A minibinder for bacterial thiamine-phosphate synthase

The chosen site on bacterial thiamine-phosphate synthase poses a problem of mixed chemistry. Aromatic and aliphatic side chains lie among charges of both signs, spread over loops and helices, so a partner must cover nonpolar surface while accommodating the polar groups beside it.

Target sequence: MQFDLTLYLITDDGYLEGRDWLKAIEDAIKGGVTIVQYRSKGSSKTNREMYEELLQLRELTKRYNIPLIVNDRIDLALAVDADGVHIGQDDLPAEVVRKILGKEKIIGISTHSIEEVKEANNLPVDYIAFGSIFRTPTKEKPIVVGTELLKEAKKVAKKPLVAIGGIMPYNVDEVIKAGADGVAVISAILGFQDTFKSAESMKRAIERTRRELRFLNL

Starting binder, 94 residues: GGEELLAAMRELQGFDFRDQAYVDALLAEMKAALKAEERGELTADELERLYRLFRDVIAAYEAEEEPADPLDPYTIYQYANYFIDAYREFLRQQ

This is the structural model for those sequences.
């Protein structure tokens, strides 16, 4: 399956709390989001609740022809026929996930070092996420790697590489110039009420930078 | 440095969001300030003084009803909020 990592929205229970969450995501898609990950890390939702939310999100993403990726939960991804999953370094091994999902589903994997990127090249995954690039408000992120290490990661990566962590309209130019194939964001879009304009702001910054690089033959 | 950013921001206190040349200059200086903060290049005094200027941008943006490009005023609003949040976090860490 072909997929576009340009503007990768990741859902967050906190930023969506108390909102019309499906409309917020729909508006972000209209603003330029190219791929969506459902991510729910809180203990406040039951498996039934997550399944019901995923059914709604699946219908929405199908309407817009946007791939739907499920974080961690292979069982929920199968239950709603999502387009793929995203796994971390402590989740099931990628080979096992590929065996469960088959050849056609998208598998992405988180990496936090050059060594992990090199290892991911030899895994049956379709894309590599690398981060955190910048300082982020979450305390769960371990290390800020920066754009210089992102450049190195892109040079050694043999698969599409999406950058993540603290990426905003004002700094995304550095990320694209470092060679990222796309950017994954949470707060840059969901941290504002108008998610259409927030997505549009990110998309415009990305496209302007890509245009500049093409003009300079870089 | 930070004193150059402060000087530039002070010259941009007209808040004419319908003038594209003004908006472009303001966005460039706000972006530079945000990057300097992210890189740890600003002193505590410079952070506080820029914070006050960015608050003035928020107040001016909220008063503006007829933007030249509706995305540009929104981008200014986002940049101002990013800096305000960064300064509040700096204060918590003191």
């Amino acid at each position: 399956m072909q997929f576009d990592l340009t503007l990768y929205l990741i859902t967050d229970d906190g930023y969506l709390e108390g909102r019309d969450w499906l409309k917020a995501i729909e508006d972000a898609i209209k603003g330029g989001v190219t791929i969506v990950q459902y991510r729910s890390k809180g203990s406040s939702k039951t498996n039934r609740e997550m399944y019901e939310e995923l059914l709604q999100l699946r219908e929405l993403t199908k309407r817009y022809n946007i791939p739907l990726i499920v974080n961690d939960r292979i069982d929920l991804a199968l239950a709603v026929d999502a387009d793929g999953v995203h796994i971390g370094q402590d989740d099931l091994p990628a080979e096992v996930v590929r065996k469960i999902l088959g050849k056609e589903k998208i598998i992405g994997i988180s990496t936090h070092s050059i060594e992990e990127v090199k290892e991911a090249n030899n895994l049956p995954v379709d894309y590599i996420a690398f981060g955190s690039i910048f300082r982020t408000p979450t305390k769960e992120k371990p290390i800020v790697v920066g754009t210089e290490l992102l450049k190195e990661a892109k040079k050694v990566a043999k698969k599409p590489l999406v950058a993540i962590g603290g990426i905003m309209p004002y700094n995304v130019d550095e990320v694209i110039k470092a060679g990222a194939d796309g950017v994954a964001v949470i707060s840059a879009i969901l941290g504002f009420q108008d998610t259409f304009k927030s997505a549009e702001s990110m998309k415009r910054a990305i496209e302007r930078t890509r245009r500049e690089l093409r003009f300079l033959n870089l | 440095g930070g004193e150059e950013l402060l000087a530039a921001m002070r010259e941009l206190q007209g808040f004419d969001f319908r003038d594209q040349a003004y908006v472009d200059a303001l966005l460039a200086e706000m972006k530079a300030a945000l990057k300097a903060e992210e890189r740890g290049e600003l002193t505590a005094d410079e952070l506080e003084r820029l914070y006050r200027l960015f608050r003035d941008v928020i107040a001016a943006y909220e008063a503006e009803e007829e933007p030249a490009d509706p995305l540009d005023p929104y981008t200014i609003y986002q940049y101002a909020n990013y800096f305000i949040d960064a300064y509040r976090e700096f204060l918590r860490q003191q």

The binder meets the site mainly through helices 2 and 4. Each trial mutates the working design, the best binder so far, and is compared with it. All structures and changes in binding described here come from computation, not measurement.

Trial 1. Variant p.Tyr74Lys shows a large predicted loss in affinity. Tyr74, on helix 4, lies against target Asp194, Lys197 and Ser198, hydrogen bonding to Ser198 and the Asp194 backbone. With lysine, no reliable complex emerges. Replacing a ring with a positive charge beside target Lys197 is a plausible cause.

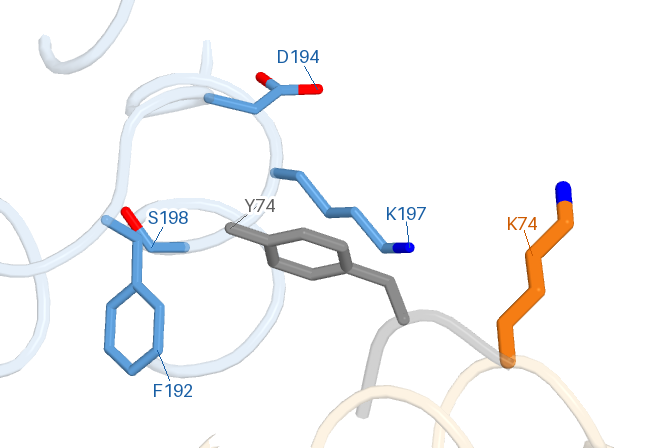
The p.Tyr74Lys mutation near target Phe192, Asp194, Lys197 and Ser198, with the old side chain gray, the new one orange and target residues blue. Each close-up shows one of several predicted models, with close polar atoms joined by dashes; a bond that most other predictions lack is treated as absent in the text.

Trial 2. With p.Glu37Phe and p.Leu71Asp, modelled engagement with the target fades sharply. Glu37, on helix 2, forms a salt bridge with target Arg135, while Leu71, on helix 4, rests on target Glu200, Ser201 and Arg204. The variant's placement is uncertain. Losing the ion pair or putting a carboxylate near Glu200 could each be responsible.

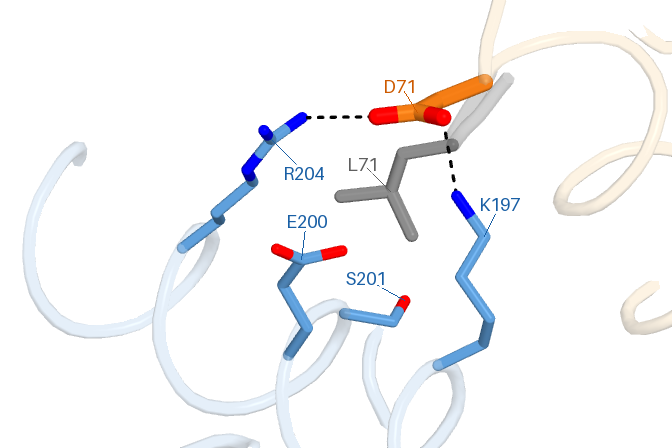
The p.Leu71Asp mutation with target Lys197, Glu200, Ser201 and Arg204.

Trial 3. Given p.Asp69Ile and p.Tyr82Ser, the binder is expected to bind much worse. Asp69, in a loop, pairs with target Arg204, and Tyr82, on helix 4, covers target Met168, Pro169, Tyr170 and Phe192. No dependable binding mode results. Serine seems too small for that nonpolar patch, although the mutations cannot be judged separately.

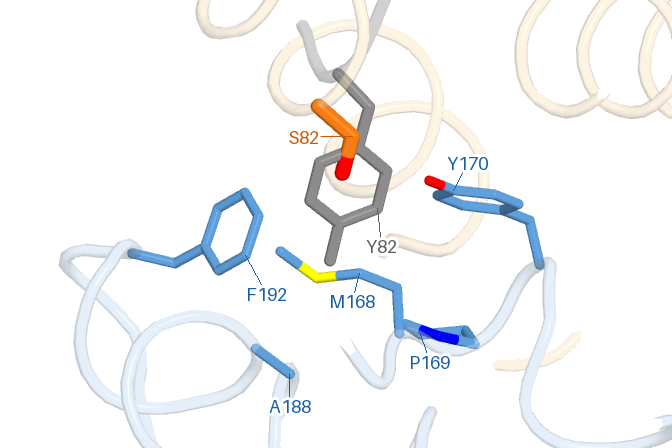
The p.Tyr82Ser mutation with target Met168, Pro169, Tyr170, Ala188 and Phe192.

Trial 4. The p.Glu38Trp variant is predicted to be a far worse binder than the working design. Glu38, on helix 2, touches target Phe134 and hydrogen bonds to Tyr170 and Asn171, though it sits near the like charge of Glu174. Tryptophan removes that repulsion, yet the complex becomes ill defined, perhaps because the bulky indole cannot replace the carboxylate's bonds.

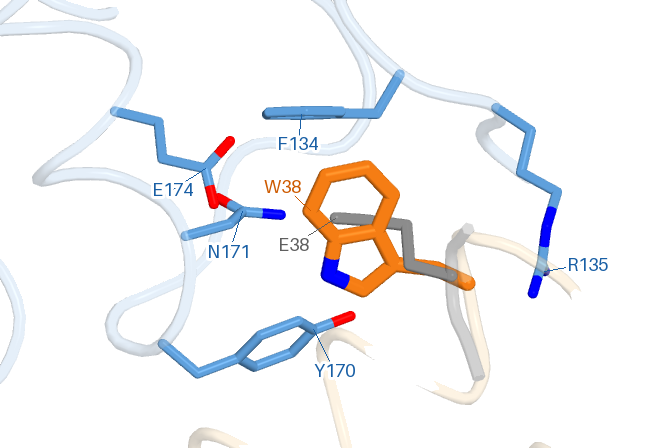
The p.Glu38Trp mutation with target Phe134, Arg135, Tyr170, Asn171 and Glu174.

Trial 5. Variant p.Tyr74Phe shows a predicted gain in affinity. Without the hydroxyl, the hydrogen bonds from position 74 disappear, as does the bond from binder Gln78 to target Ser198. The ring stays against target Lys197 and Ser198 and now meets Phe192, suggesting that nonpolar fit matters more here than those bonds. The mutation enters the working design.

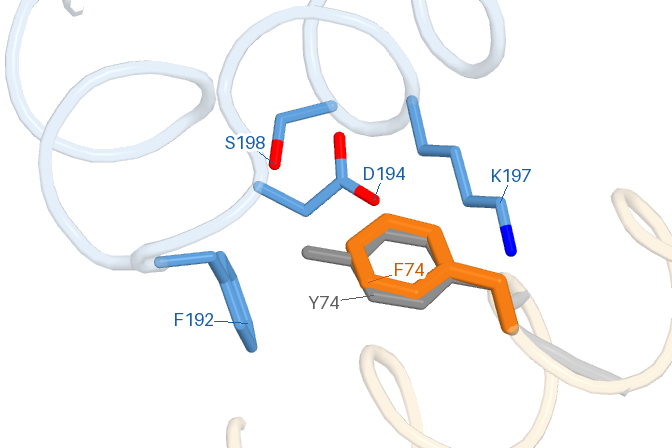
The p.Tyr74Phe mutation with target Phe192, Asp194, Lys197 and Ser198.

Trial 6. The p.Glu37Tyr variant's engagement is predicted to weaken. Tyrosine only grazes target Arg135, where glutamate forms a salt bridge. Binder Glu38 gains contact with target Tyr170, but binder Asp69 loses its pairing with Arg204. A neutral ring appears to be a poor substitute for the acid.

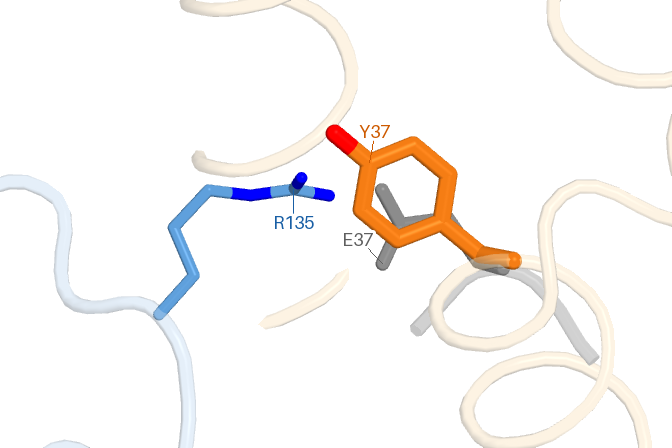
The p.Glu37Tyr mutation with target Arg135.

Trial 7. Given p.Tyr79Ser, the binder is predicted to bind worse. Tyr79, on helix 4, leans on target Tyr170, whereas serine makes no lasting contact. Binder Lys35 also stops packing against target Glu174, and binder Phe74 against Phe192, so the large ring may help seat both helices.

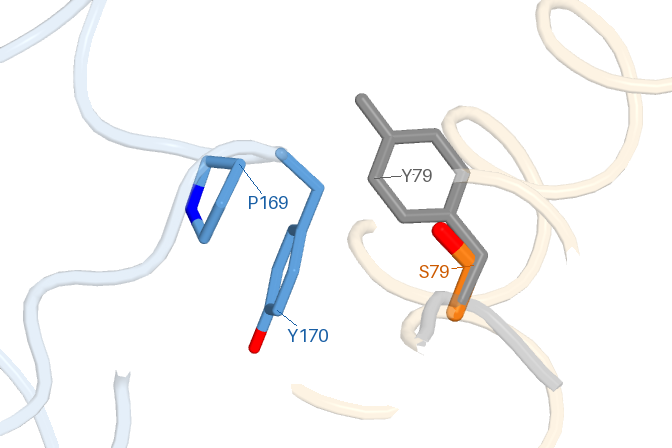
The p.Tyr79Ser mutation with target Pro169 and Tyr170.

Trial 8. The p.Asp72Asn variant is a weaker predicted binder than the working design. Asp72, on helix 4, forms a salt bridge with target Arg204. Asparagine has nearly the same shape but holds no stable contact, which points to the charge as the useful feature.

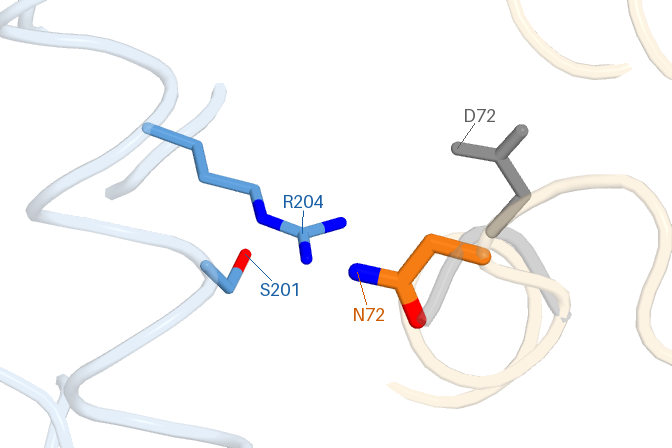
The p.Asp72Asn mutation with target Ser201 and Arg204.

Trial 9. Variant p.Glu37Lys shows a computed loss in affinity. The salt bridge to target Arg135 goes, and lysine finds no other partner, as expected of a cation placed opposite a guanidinium group.

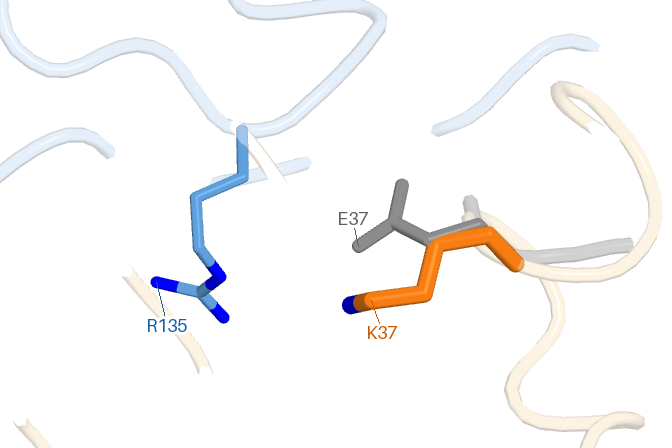
The p.Glu37Lys mutation with target Arg135.

Trial 10. With p.Asp69Trp and p.Pro70Gln, modelled engagement fades. Asp69 gives up its ion pair with target Arg204, and Pro70, at the start of helix 4, its faint touch on target Lys197. Neither replacement settles on the target. Removing proline may also loosen the local backbone, so the cost cannot be assigned to the charge alone.

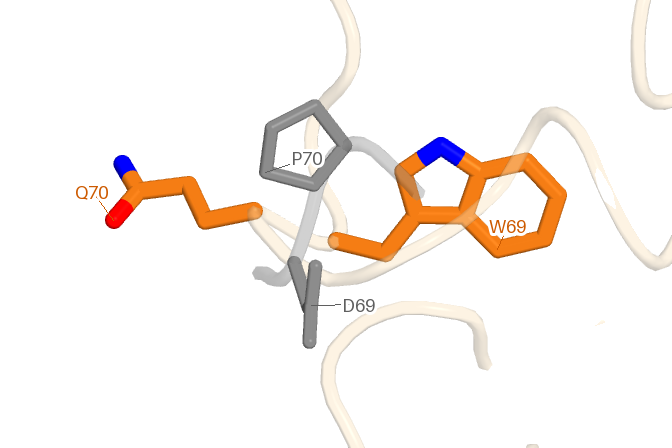
The p.Asp69Trp and p.Pro70Gln mutations, with the old binder laid onto the new pose and no target residue close enough to draw.

Trial 11. Given p.Glu37Asp, the binder is expected to bind much worse. Aspartate keeps the charge but is a methylene shorter, and it fails to hold target Arg135. Reach evidently matters, although the contacts do not explain why this conservative change costs more than tyrosine or lysine.

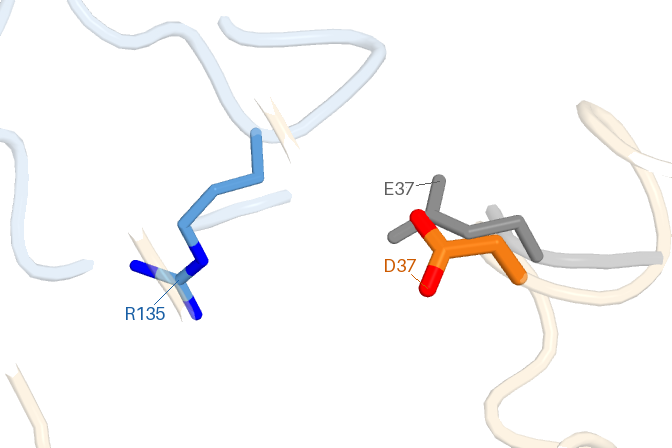
The p.Glu37Asp mutation with target Arg135.

Trial 12. The p.Phe74Ile variant is predicted to bind far worse than the working design. Phe74 fits against target Phe192, Lys197 and Ser198, but isoleucine yields no trustworthy arrangement. Together with the lysine result, this suggests a need for a flat aromatic ring that hydrophobicity alone cannot meet.

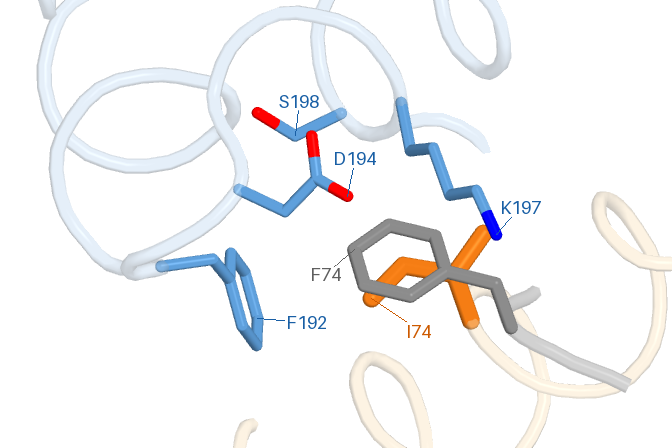
The p.Phe74Ile mutation with target Phe192, Asp194, Lys197 and Ser198.

Trial 13. The variant combining p.Lys31Tyr and p.Glu38Asp shows a large predicted loss in affinity. On helix 2, position 31 stays against target Tyr170 but trades its salt bridge with Asp173 for a hydrogen bond. Asp38 contacts and hydrogen bonds to target Tyr170, giving up Phe134 and Asn171, and binder Arg39 parts from target Glu174. Weaker charge pairing may explain the loss, with either mutation contributing.

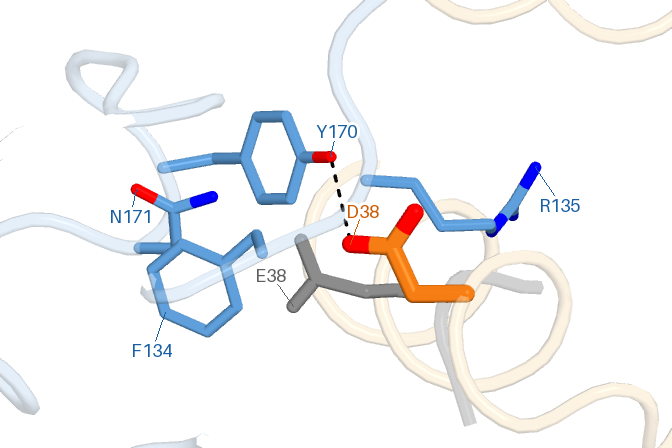
The p.Glu38Asp mutation with target Phe134, Arg135, Tyr170 and Asn171.

Trial 14. With p.Thr75Ile and p.Tyr82Phe, engagement is predicted to intensify. On helix 4, Ile75 packs against target Ser201, which threonine only brushes, while Phe82 retains target Met168, Pro169, Tyr170 and Phe192. Binder Gln78 regains its hydrogen bond to target Ser198, and binder Asp69 exchanges its Arg204 salt bridge for a backbone hydrogen bond to Lys197. Better nonpolar packing is a reasonable explanation, though neither mutation is tested alone. Both are kept.

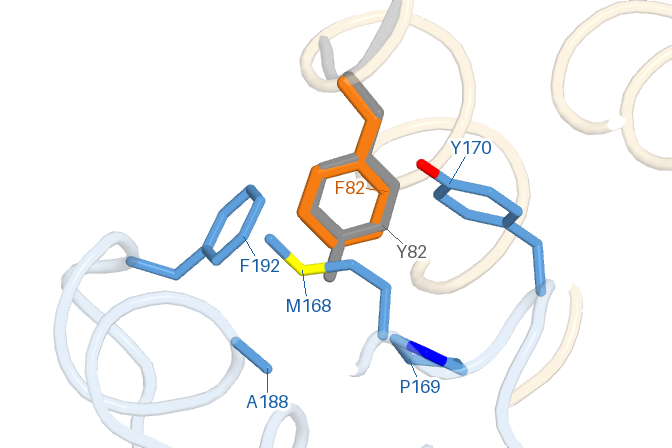
The p.Tyr82Phe mutation with target Met168, Pro169, Tyr170, Ala188 and Phe192.

Trial 15. Given p.Glu38Phe, the binder is expected to bind much worse. In the current working design, Glu38 simply rests on target Phe134, which might seem to invite a ring. As with tryptophan, however, no convincing complex forms, suggesting that the space suits a slender, polar side chain.

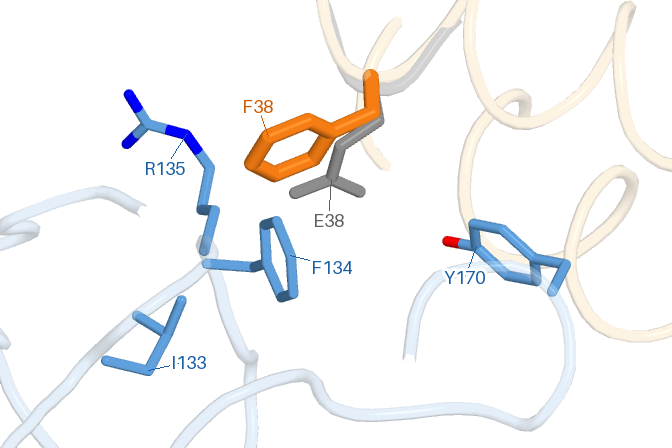
The p.Glu38Phe mutation with target Ile133, Phe134, Arg135 and Tyr170.

Trial 16. The variant with p.Tyr77Ala and p.Phe82Ser is a far weaker predicted binder. Position 77, on helix 4, loses its light touch on target Phe192, and Ser82 keeps only Tyr170 of the nonpolar patch. Binder Lys35, Asp69 and Asp72 also lose contacts with target Tyr170, Lys197 and Arg204, respectively. Uncovering the patch probably unsettles the interface, but serine is again not tested alone.

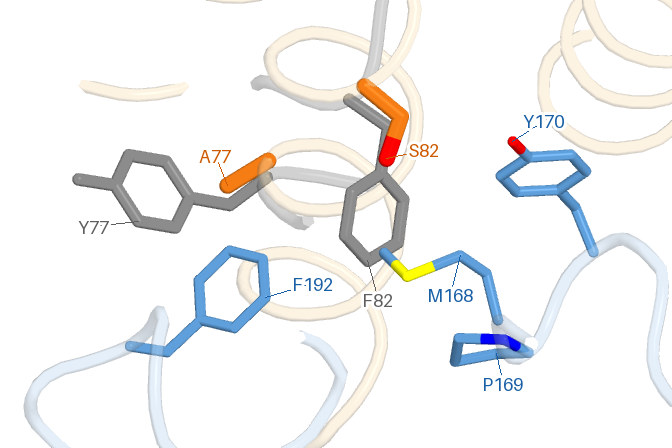
The p.Phe82Ser and p.Tyr77Ala mutations with target Met168, Pro169, Tyr170 and Phe192.

Trial 17. The variant combining p.Ala21Glu and p.Ile76Ala shows a predicted gain in affinity. Neither position, on helices 2 and 4 respectively, holds a contact with the target before or after. Binder Glu38 recovers a hydrogen bond to target Tyr170, but the contacts do not reveal how the mutations help. Both are carried forward.

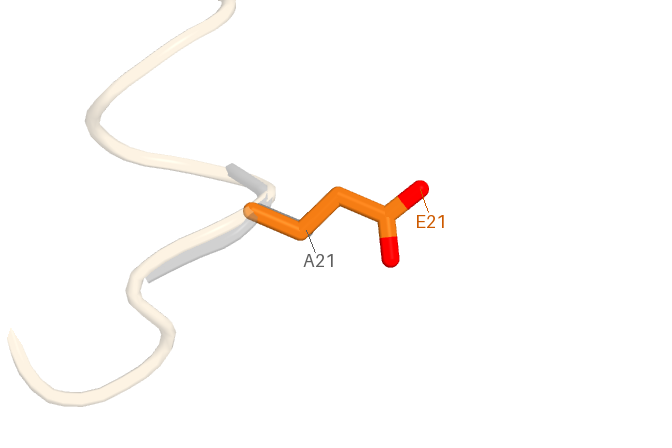
The p.Ala21Glu mutation, with no target residue close enough to draw.

Trial 18. With p.Leu71Val and p.Tyr79Phe, modelled engagement fades sharply. Val71 keeps target Ser201 and Arg204 but loses Lys197 and Glu200, while Phe79 keeps target Tyr170 but loses Pro169. Binder Lys35 no longer packs against target Glu174, and binder Glu38 loses its bond to Tyr170. Although binder Asp69 pairs with Arg204 again, this apparently cannot offset the combined loss of packing.

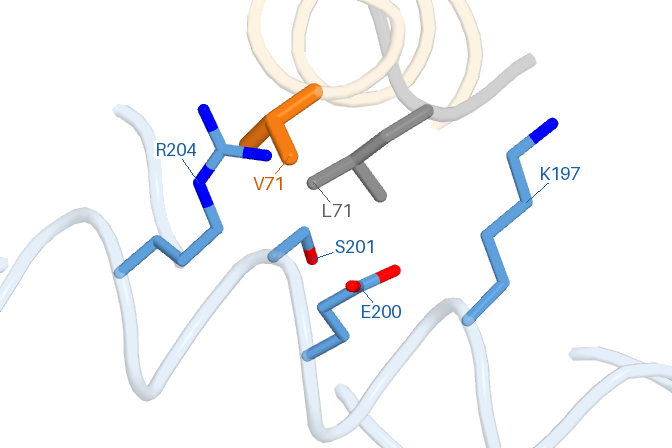
The p.Leu71Val mutation with target Lys197, Glu200, Ser201 and Arg204.

The best design overall is that of trial 17, carrying p.Ala21Glu, p.Tyr74Phe, p.Thr75Ile, p.Ile76Ala and p.Tyr82Phe. It is predicted to bind far better than the starting binder, and its interface is modelled with confidence.

Final binder: GGEELLAAMRELQGFDFRDQEYVDALLAEMKAALKAEERGELTADELERLYRLFRDVIAAYEAEEEPADPLDPFIAYQYANFFIDAYREFLRQQ

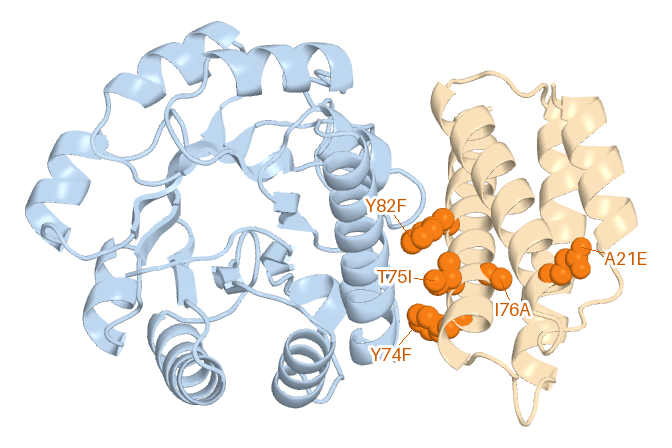
The whole final complex, with the target pale blue, the binder pale orange and side chains that differ from the start as orange spheres.

The predictions favor a binder whose helix 4 brings rings to the target's nonpolar surface: Phe74 against Phe192, Tyr79 against Pro169 and Tyr170, and Phe82 across the patch that includes Met168. Binder Leu71 and Ile75 extend the packing around target Ser201, though evidence for them and for Phe82 comes from paired mutations. Binder Tyr77, Gln78 and Asn81 also surround target Phe192, with Gln78 hydrogen bonding to Ser198 and Ser201.

Around this core, the predictions favor matched charges of sufficient reach: binder Glu37 for target Arg135, and binder Asp72 for target Arg204. Binder Glu38 suits target Phe134, Tyr170 and Asn171, while binder Lys31, Lys35 and Arg39 face the target acids Asp173 and Glu174. The salt bridge from binder Asp69 appears dispensable. The predictions disfavor shrinking the core rings, placing lysine or isoleucine at 74, putting aromatics at 38, neutralizing Asp72, and shortening, neutralizing or reversing the charged side chain at 37.